# Reshaping a nanobody's grip on a Streptomyces peptidase

The target, a peptidase from an unclassified Streptomyces (possibly just one domain): MTVKRYPVAPGVRLNVRSGPGTRYGIVKVLPEGVSVPVNCQTPGTWVTGTYGTTNIWDNIGNGEYVSDAYVKTGSDGYVTVRCA

The starting binder, a nanobody: QVQLVESGGGLVQAGGSLKVSCAASGRTISTDAMAWFRQAPGKEREFVSGIIPLGGTKYADSVKGRFTISRDNTKNTVSLQMDSLKPEDTAVYYCAALRPEAKYIERESSYDYWGQGTQVTVSS

The two are predicted to dock like this:
Amino acid sequence: MTVKRYPVAPGVRLNVRSGPGTRYGIVKVLPEGVSVPVNCQTPGTWVTGTYGTTNIWDNIGNGEYVSDAYVKTGSDGYVTVRCA
Amino acid sequence: QVQLVESGGGLVQAGGSLKVSCAASGRTISTDAMAWFRQAPGKEREFVSGIIPLGGTKYADSVKGRFTISRDNTKNTVSLQMDSLKPEDTAVYYCAALRPEAKYIERESSYDYWGQGTQVTVSS
């Protein structure tokens, strides 16, 4: 199974958090123009971002989560498996 | 099964106020995202306002500052207080509940449960 990559919204430097929520610490900030691997997705805190208001968070690496509100998946729902 | 029933619509003059309410049955809505949409004659149904768990709210730009969404968990209802009404607010107002796997609260496609609608008419 190949992990799909999706672009981060134009003009956005996206916070990467240690968990699926805005209360988790920021571990890094992604520059504009990158794409991220979406390994799994999980509900977390609600975020209003570029593409709308969602509680979906994307795991993009070990201990690395971004809000799906800033990730252009082209979907109105989940695009991969739930995080375990 | 989930049922949503809107009430409180009617005729009101421009500048007036009206409150529409949505009673839910078949599930508790206190942990759900809920929204109001509206459809004017000849137009597509559009997002008006949404409320998420823990009380966060979102409004379409055209109603922000004039409309207030609220939830009463004891009555299992969601309400939309509409102030400073304009003729362009004339529409059928629909209450909707977010499907569990939906991504965005602002999109019509995120909702599987809809009320029958209540007519709001704003005259000059």

The target site centres on a strand running through Gly52, Thr53 and Thr54. Around it lie the rings of Trp46, Tyr51 and Tyr78, the acidic Asp68 and Asp76, and the basic Arg82. The nanobody lays its third binding loop, CDR3, along the strand, while CDR1 and CDR2 meet the target's Trp46. Numbering is sequential along each chain.

Every structure and binding outcome here is computed, with no experimental measurement behind it.

## 1. Ile105 to His, Glu106 to Leu

Problem: Are Ile105 to His and Glu106 to Leu, both in CDR3, tolerated without loss of affinity?

Solution: No, predicted affinity falls sharply. The original residues both hydrogen-bond to target Thr53, and Ile105 also touches target Trp46. The variant cannot be placed reliably, and neither substitution can be blamed alone.

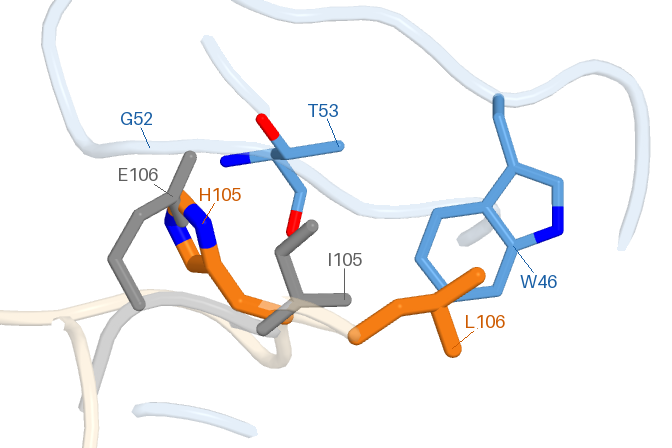
Ile105 to His and Glu106 to Leu, with old side chains gray, new ones orange, and target Trp46, Gly52 and Thr53 blue. Throughout, dashed lines are the polar contacts of just the one model drawn; some don't hold up in repeat predictions, and the text doesn't count them.

## 2. Ala102 to Ser, Lys103 to Arg

Problem: Do Ala102 to Ser and Lys103 to Arg undermine what CDR3 already does well?

Solution: Yes, modelled binding weakens. Arg103 keeps the backbone hydrogen bond to target Thr54 but loses lysine's other contacts, including a salt bridge to target Asp68. New contacts, such as Ser102 against target Asn55, apparently do not compensate.

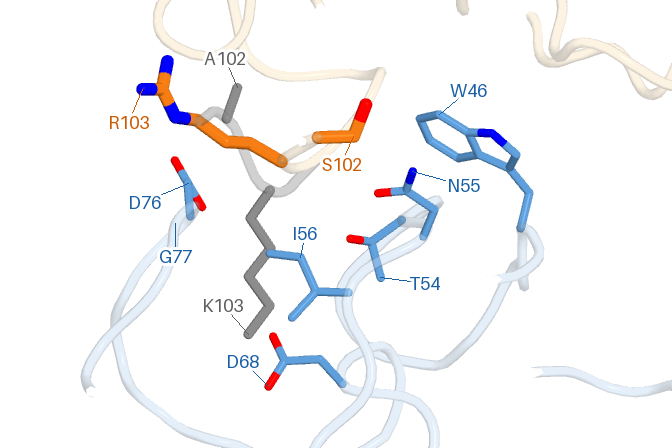
Ala102 to Ser and Lys103 to Arg near target Thr54, Asn55 and Asp68.

## 3. Tyr104 to Leu

Problem: Would you expect Tyr104 to Leu, in CDR3, to help engage the target?

Solution: No, it is expected to hinder engagement severely. Tyrosine lies against target Tyr51 and Gly52, and with leucine no dependable binding arrangement emerges. A branched side chain may be a poor stand-in for the flat ring and its hydroxyl.

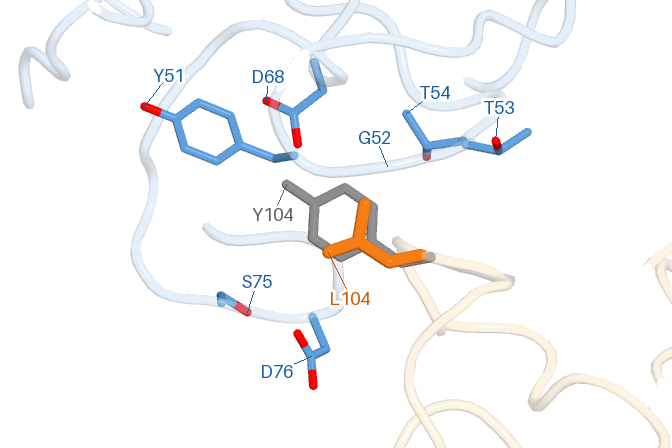
Tyr104 to Leu near target Tyr51, Gly52 and Asp68.

## 4. Ile52 to Glu

Problem: Can CDR2 take Ile52 to Glu without losing affinity?

Solution: No, the predicted loss is large. The binder's Ile52 rests on target Trp46. The variant's placement is uncertain, but burying a charge against that ring is probably costly.

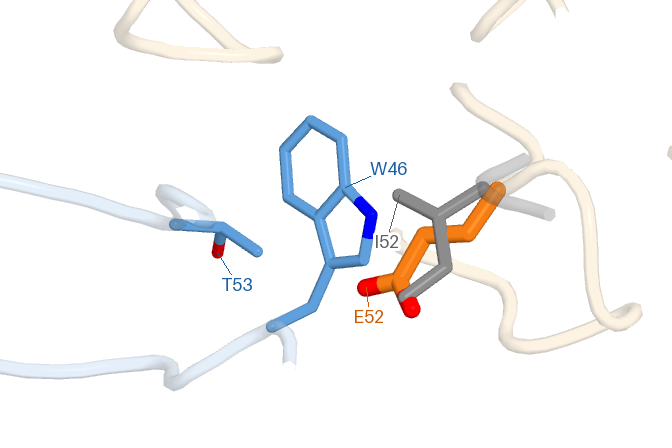
Ile52 to Glu beside target Trp46 and Thr53.

## 5. Glu101 to Asp, Lys103 to Gly

Problem: Do Glu101 to Asp and Lys103 to Gly, in CDR3, undermine the starting design?

Solution: No, they build on it, improving predicted binding, and this variant becomes the current lead. Asp101 keeps the salt bridge to target Arg82 and adds hydrogen bonds to target Asn55 and Tyr78. Gly103 gives up most of lysine's contacts, but its backbone bonds to target Thr54 and Asn55.

The binder's Ile105 leaves target Trp46, while its Tyr104 gains contact with target Ile56 and the backbone of Asp68. Removing lysine may give the tyrosine room to settle, though the two substitutions are not tested separately.

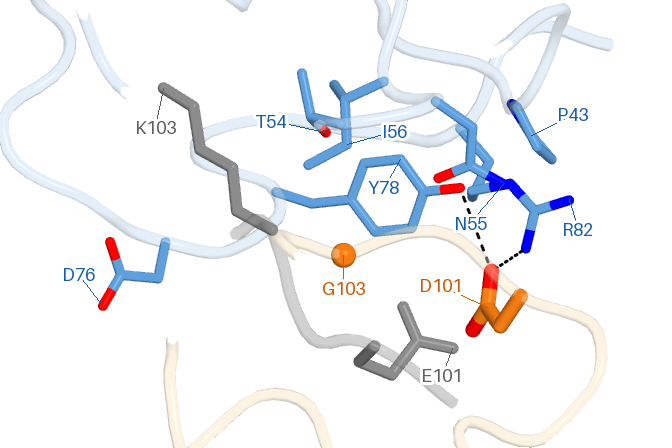
Glu101 to Asp and Lys103 to Gly near target Thr54, Asn55, Tyr78 and Arg82.

## 6. Pro53 to Leu

Problem: Should Pro53 to Leu, in CDR2, help the binder engage?

Solution: No, it hinders modelled engagement. Proline sits against target Trp46, whereas leucine finds no lasting contact. Both are nonpolar, so proline's compact, rigid shape seems to matter.

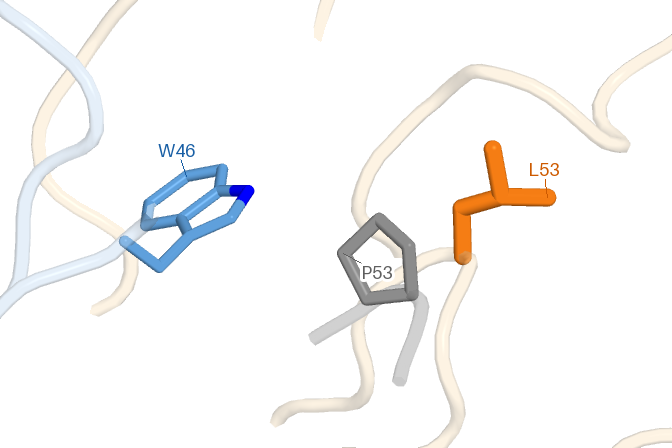
Pro53 to Leu beside target Trp46.

## 7. Tyr104 to Lys, Ser109 to Arg

Problem: Does CDR3 tolerate Tyr104 to Lys with Ser109 to Arg?

Solution: No, computed affinity drops steeply. In the current lead, Tyr104 packs broadly and hydrogen-bonds to target Asp68, while Ser109 only grazes target Asp76. Losing tyrosine is the likelier cause, but there is no trustworthy model of this complex to check.

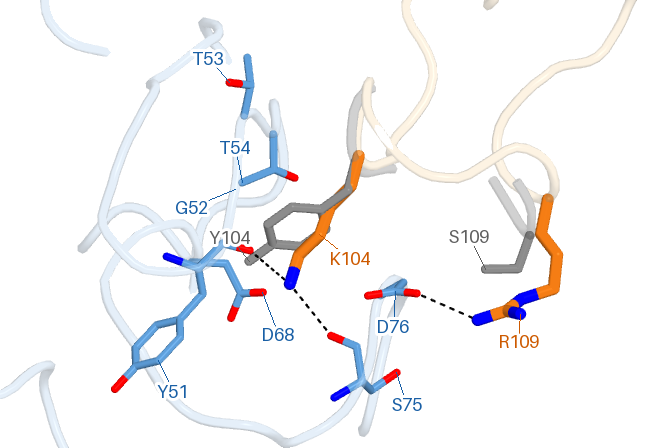
Tyr104 to Lys and Ser109 to Arg near target Tyr51, Asp68 and Asp76.

## 8. Glu106 to Tyr

Problem: Does Glu106 to Tyr undercut the current lead?

Solution: Yes, predicted binding is far weaker. Glutamate hydrogen-bonds to both the backbone and side chain of target Thr53, while tyrosine keeps only the contact with target Gly52. The binder's Lys58 now reaches target Thr48 and Thr53, apparently a poor exchange.

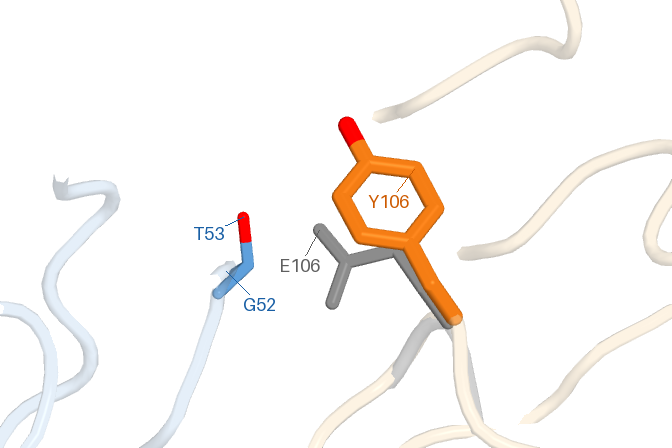
Glu106 to Tyr beside target Gly52 and Thr53.

## 9. Glu106 to Ala

Problem: Would a smaller side chain, Glu106 to Ala, help engagement?

Solution: No, it is expected to hinder it. Alanine loses glutamate's hold on target Gly52 and Thr53. The setback is milder than with tyrosine, suggesting that lost hydrogen bonds carry one cost and bulk can add another.

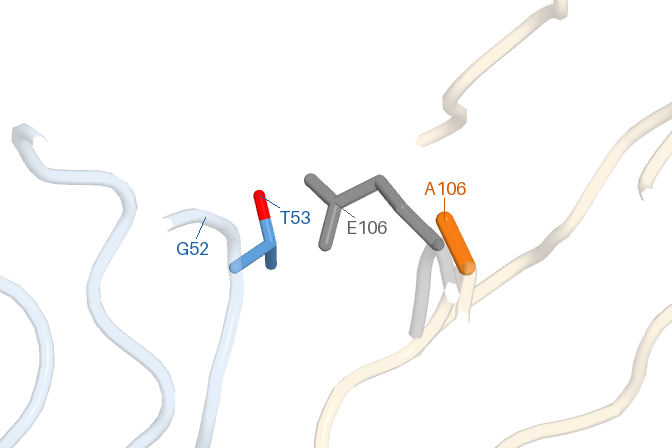
Glu106 to Ala beside target Gly52 and Thr53.

## 10. Ile105 to Phe, Glu106 to Tyr

Problem: Does affinity survive Ile105 to Phe together with Glu106 to Tyr?

Solution: Not fully, as predicted affinity declines. Phe105 reaches target Trp46, but the binder's Pro53 loses that ring, and Tyr106 lacks glutamate's hydrogen bonds. The loss is smaller than with Tyr106 alone, so phenylalanine may partly compensate.

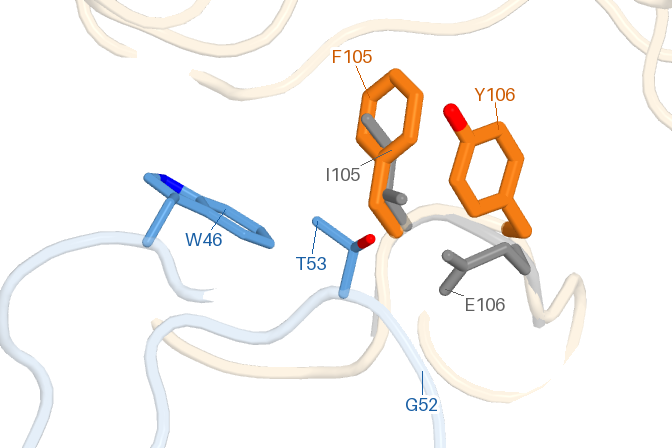
Ile105 to Phe and Glu106 to Tyr near target Trp46, Gly52 and Thr53.

## 11. Ile105 to Leu

Problem: Does Ile105 to Leu undermine what the current lead does well?

Solution: No, it strengthens predicted binding, and this variant becomes the current lead. Both residues lean on target Thr53 and pair with it backbone to backbone. The binder's Tyr104 even loses touch with target Ala69, so the contacts do not explain the gain.

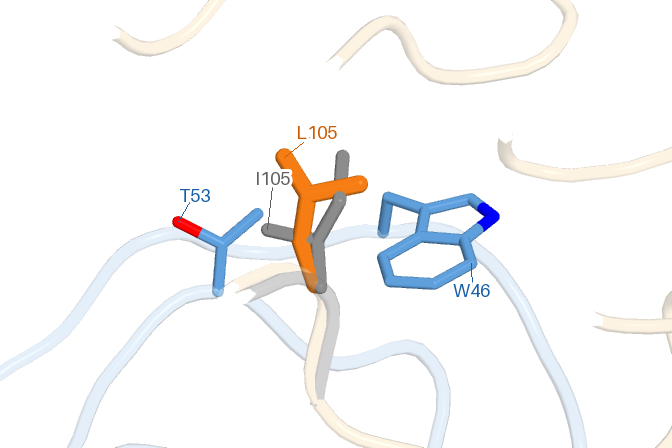
Ile105 to Leu near target Trp46 and Thr53.

## 12. Gly103 to Val, Leu105 to Ala

Problem: Would you expect Gly103 to Val and Leu105 to Ala to help?

Solution: No, modelled engagement suffers greatly, and the binder finds no convincing position. Valine may crowd the spot where glycine bonds to target Thr54 and Asn55, while alanine offers target Thr53 less surface. Either could be responsible.

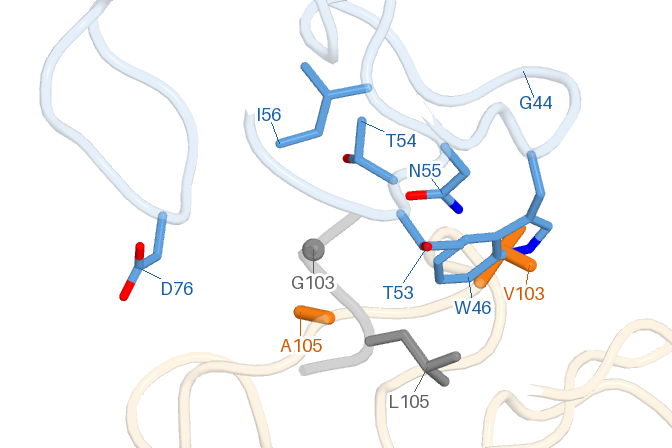
Gly103 to Val and Leu105 to Ala, laid onto the earlier design's pose, near target Thr53, Thr54 and Asn55.

## 13. Asp101 to Ser, Tyr104 to Arg

Problem: Are Asp101 to Ser and Tyr104 to Arg tolerated?

Solution: No, much predicted affinity is lost. Ser101 gives up the salt bridge to target Arg82. Arg104 forms one with target Asp68 and adds several hydrogen bonds, but no longer packs against target Tyr51, Gly52 or Ile56. The new polar contacts seem unable to cover the combined losses.

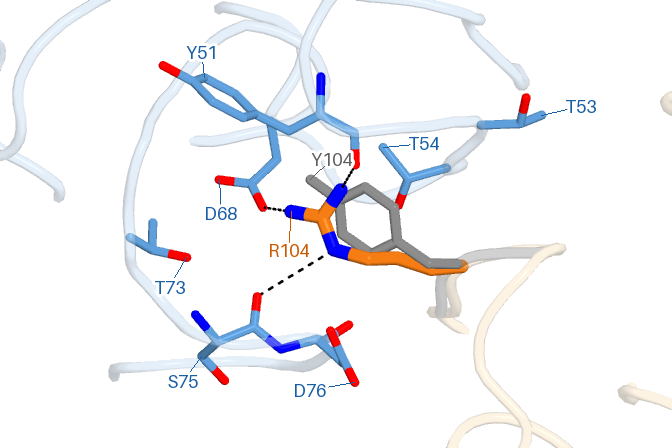
Tyr104 to Arg among target Tyr51, Asp68, Ser75 and Asp76.

## 14. Glu106 to Tyr alongside Leu105

Problem: With Leu105 now in the binder, does Glu106 to Tyr undermine the current lead?

Solution: Yes, computed binding is again much weaker. Tyrosine merely brushes target Thr53, and the binder's Arg107 loses its hydrogen bond to target Tyr51. The repeat suggests that glutamate's carboxylate suits the strand's hydrogen-bond donors.

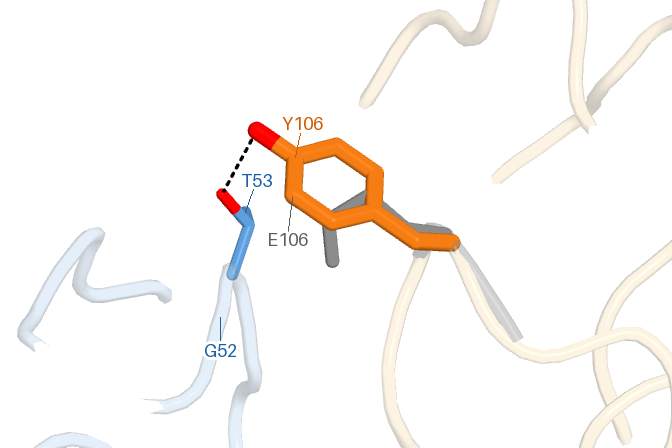
Glu106 to Tyr next to target Gly52 and Thr53.

## 15. Lys58 to Asp, Tyr104 to Phe

Problem: Should Lys58 to Asp, in CDR2, and Tyr104 to Phe help engagement?

Solution: No, they are predicted to hinder it badly. Phe104 keeps the ring's packing but, lacking a hydroxyl, loses both hydrogen bonds to target Asp68. The binder's position 58 hardly meets the target before or after. That points to the hydroxyl, although the charge reversal may contribute.

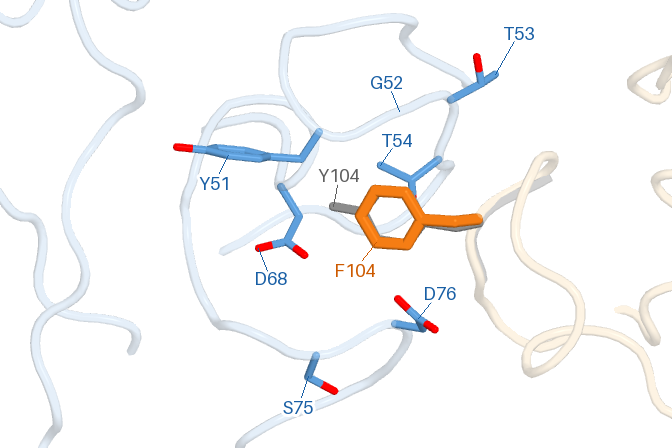
Tyr104 to Phe among target Tyr51, Thr54, Asp68 and Asp76.

## 16. Leu98 to Asn, Asp101 to Ser

Problem: Can CDR3 accept Leu98 to Asn and Asp101 to Ser with affinity intact?

Solution: No, modelled affinity falls a long way. The polar Asn98 loses leucine's contact with target Trp46. Ser101 bonds to target Asn55 through its backbone but has no charge to pair with target Arg82. Both losses may matter.

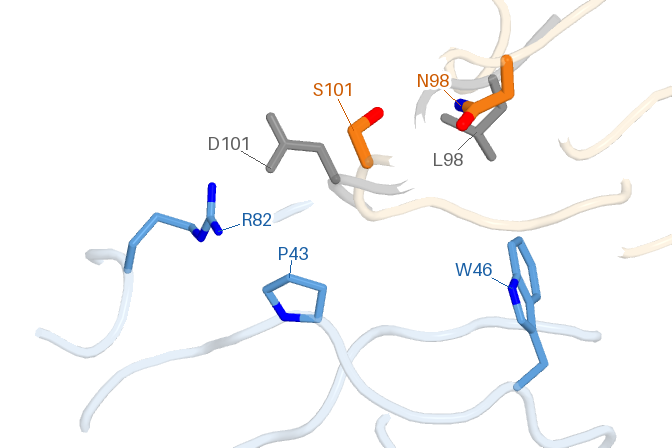
Leu98 to Asn and Asp101 to Ser near target Pro43, Trp46 and Arg82.

## 17. Ala102 to Tyr, Arg107 to Lys

Problem: Do Ala102 to Tyr and Arg107 to Lys, in CDR3, undermine the current lead?

Solution: Yes, predicted binding weakens. Tyr102 keeps alanine's contacts and adds target Pro43 and Arg82. Lys107, though still positive, loses arginine's salt bridge to target Asp76 and its hydrogen bond to target Tyr51. Those losses may outweigh the extra packing, or the larger ring may itself fit poorly.

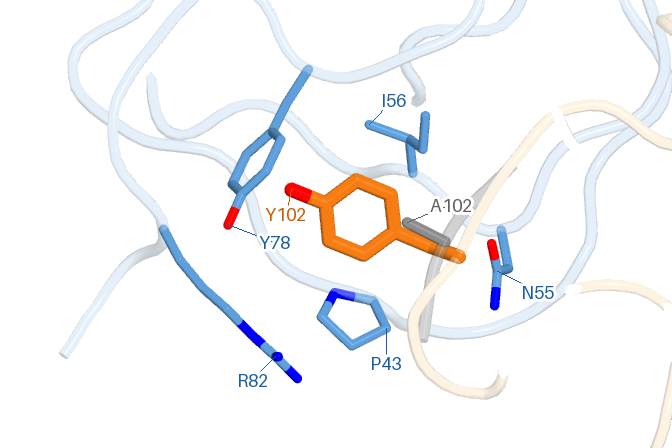
Ala102 to Tyr among target Pro43, Ile56, Tyr78 and Arg82.

## What this target wants

The best design carries Glu101 to Asp, Lys103 to Gly and Ile105 to Leu. It is predicted to bind far better than the starting nanobody, with moderate confidence in the modelled interface.

Its sequence: QVQLVESGGGLVQAGGSLKVSCAASGRTISTDAMAWFRQAPGKEREFVSGIIPLGGTKYADSVKGRFTISRDNTKNTVSLQMDSLKPEDTAVYYCAALRPDAGYLERESSYDYWGQGTQVTVSS

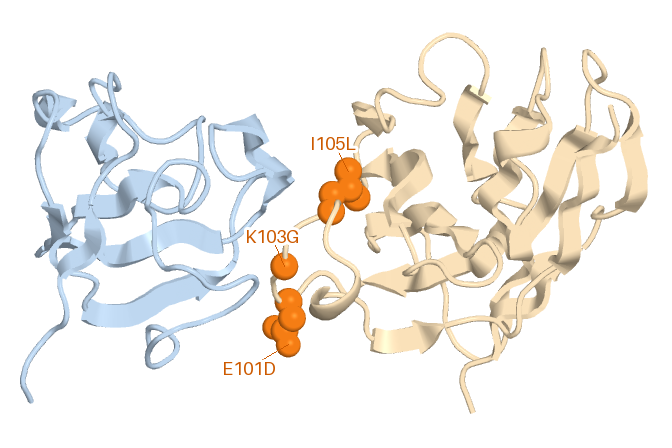
The final complex, with the target pale blue, the binder pale orange and side chains that differ from the start as orange spheres.

The predictions favor a CDR3 that follows the target strand closely. On the binder, that means a tiny Gly103, introduced together with Asp101, and a nonpolar Leu105. Tyr104 supplies a broad ring and a hydroxyl for target Asp68, while Glu106 accepts hydrogen bonds from target Thr53. Matching charges flank this stretch, with an acid at 101 for target Arg82 and arginine at 107 for target Asp76.

They also favor a nonpolar cradle for target Trp46, formed by the binder's Ala33, Ile52, Pro53 and Leu98. They argue against putting polar groups in that cradle, replacing Tyr104 or Glu106, or giving up either salt bridge, even when new contacts appear in exchange.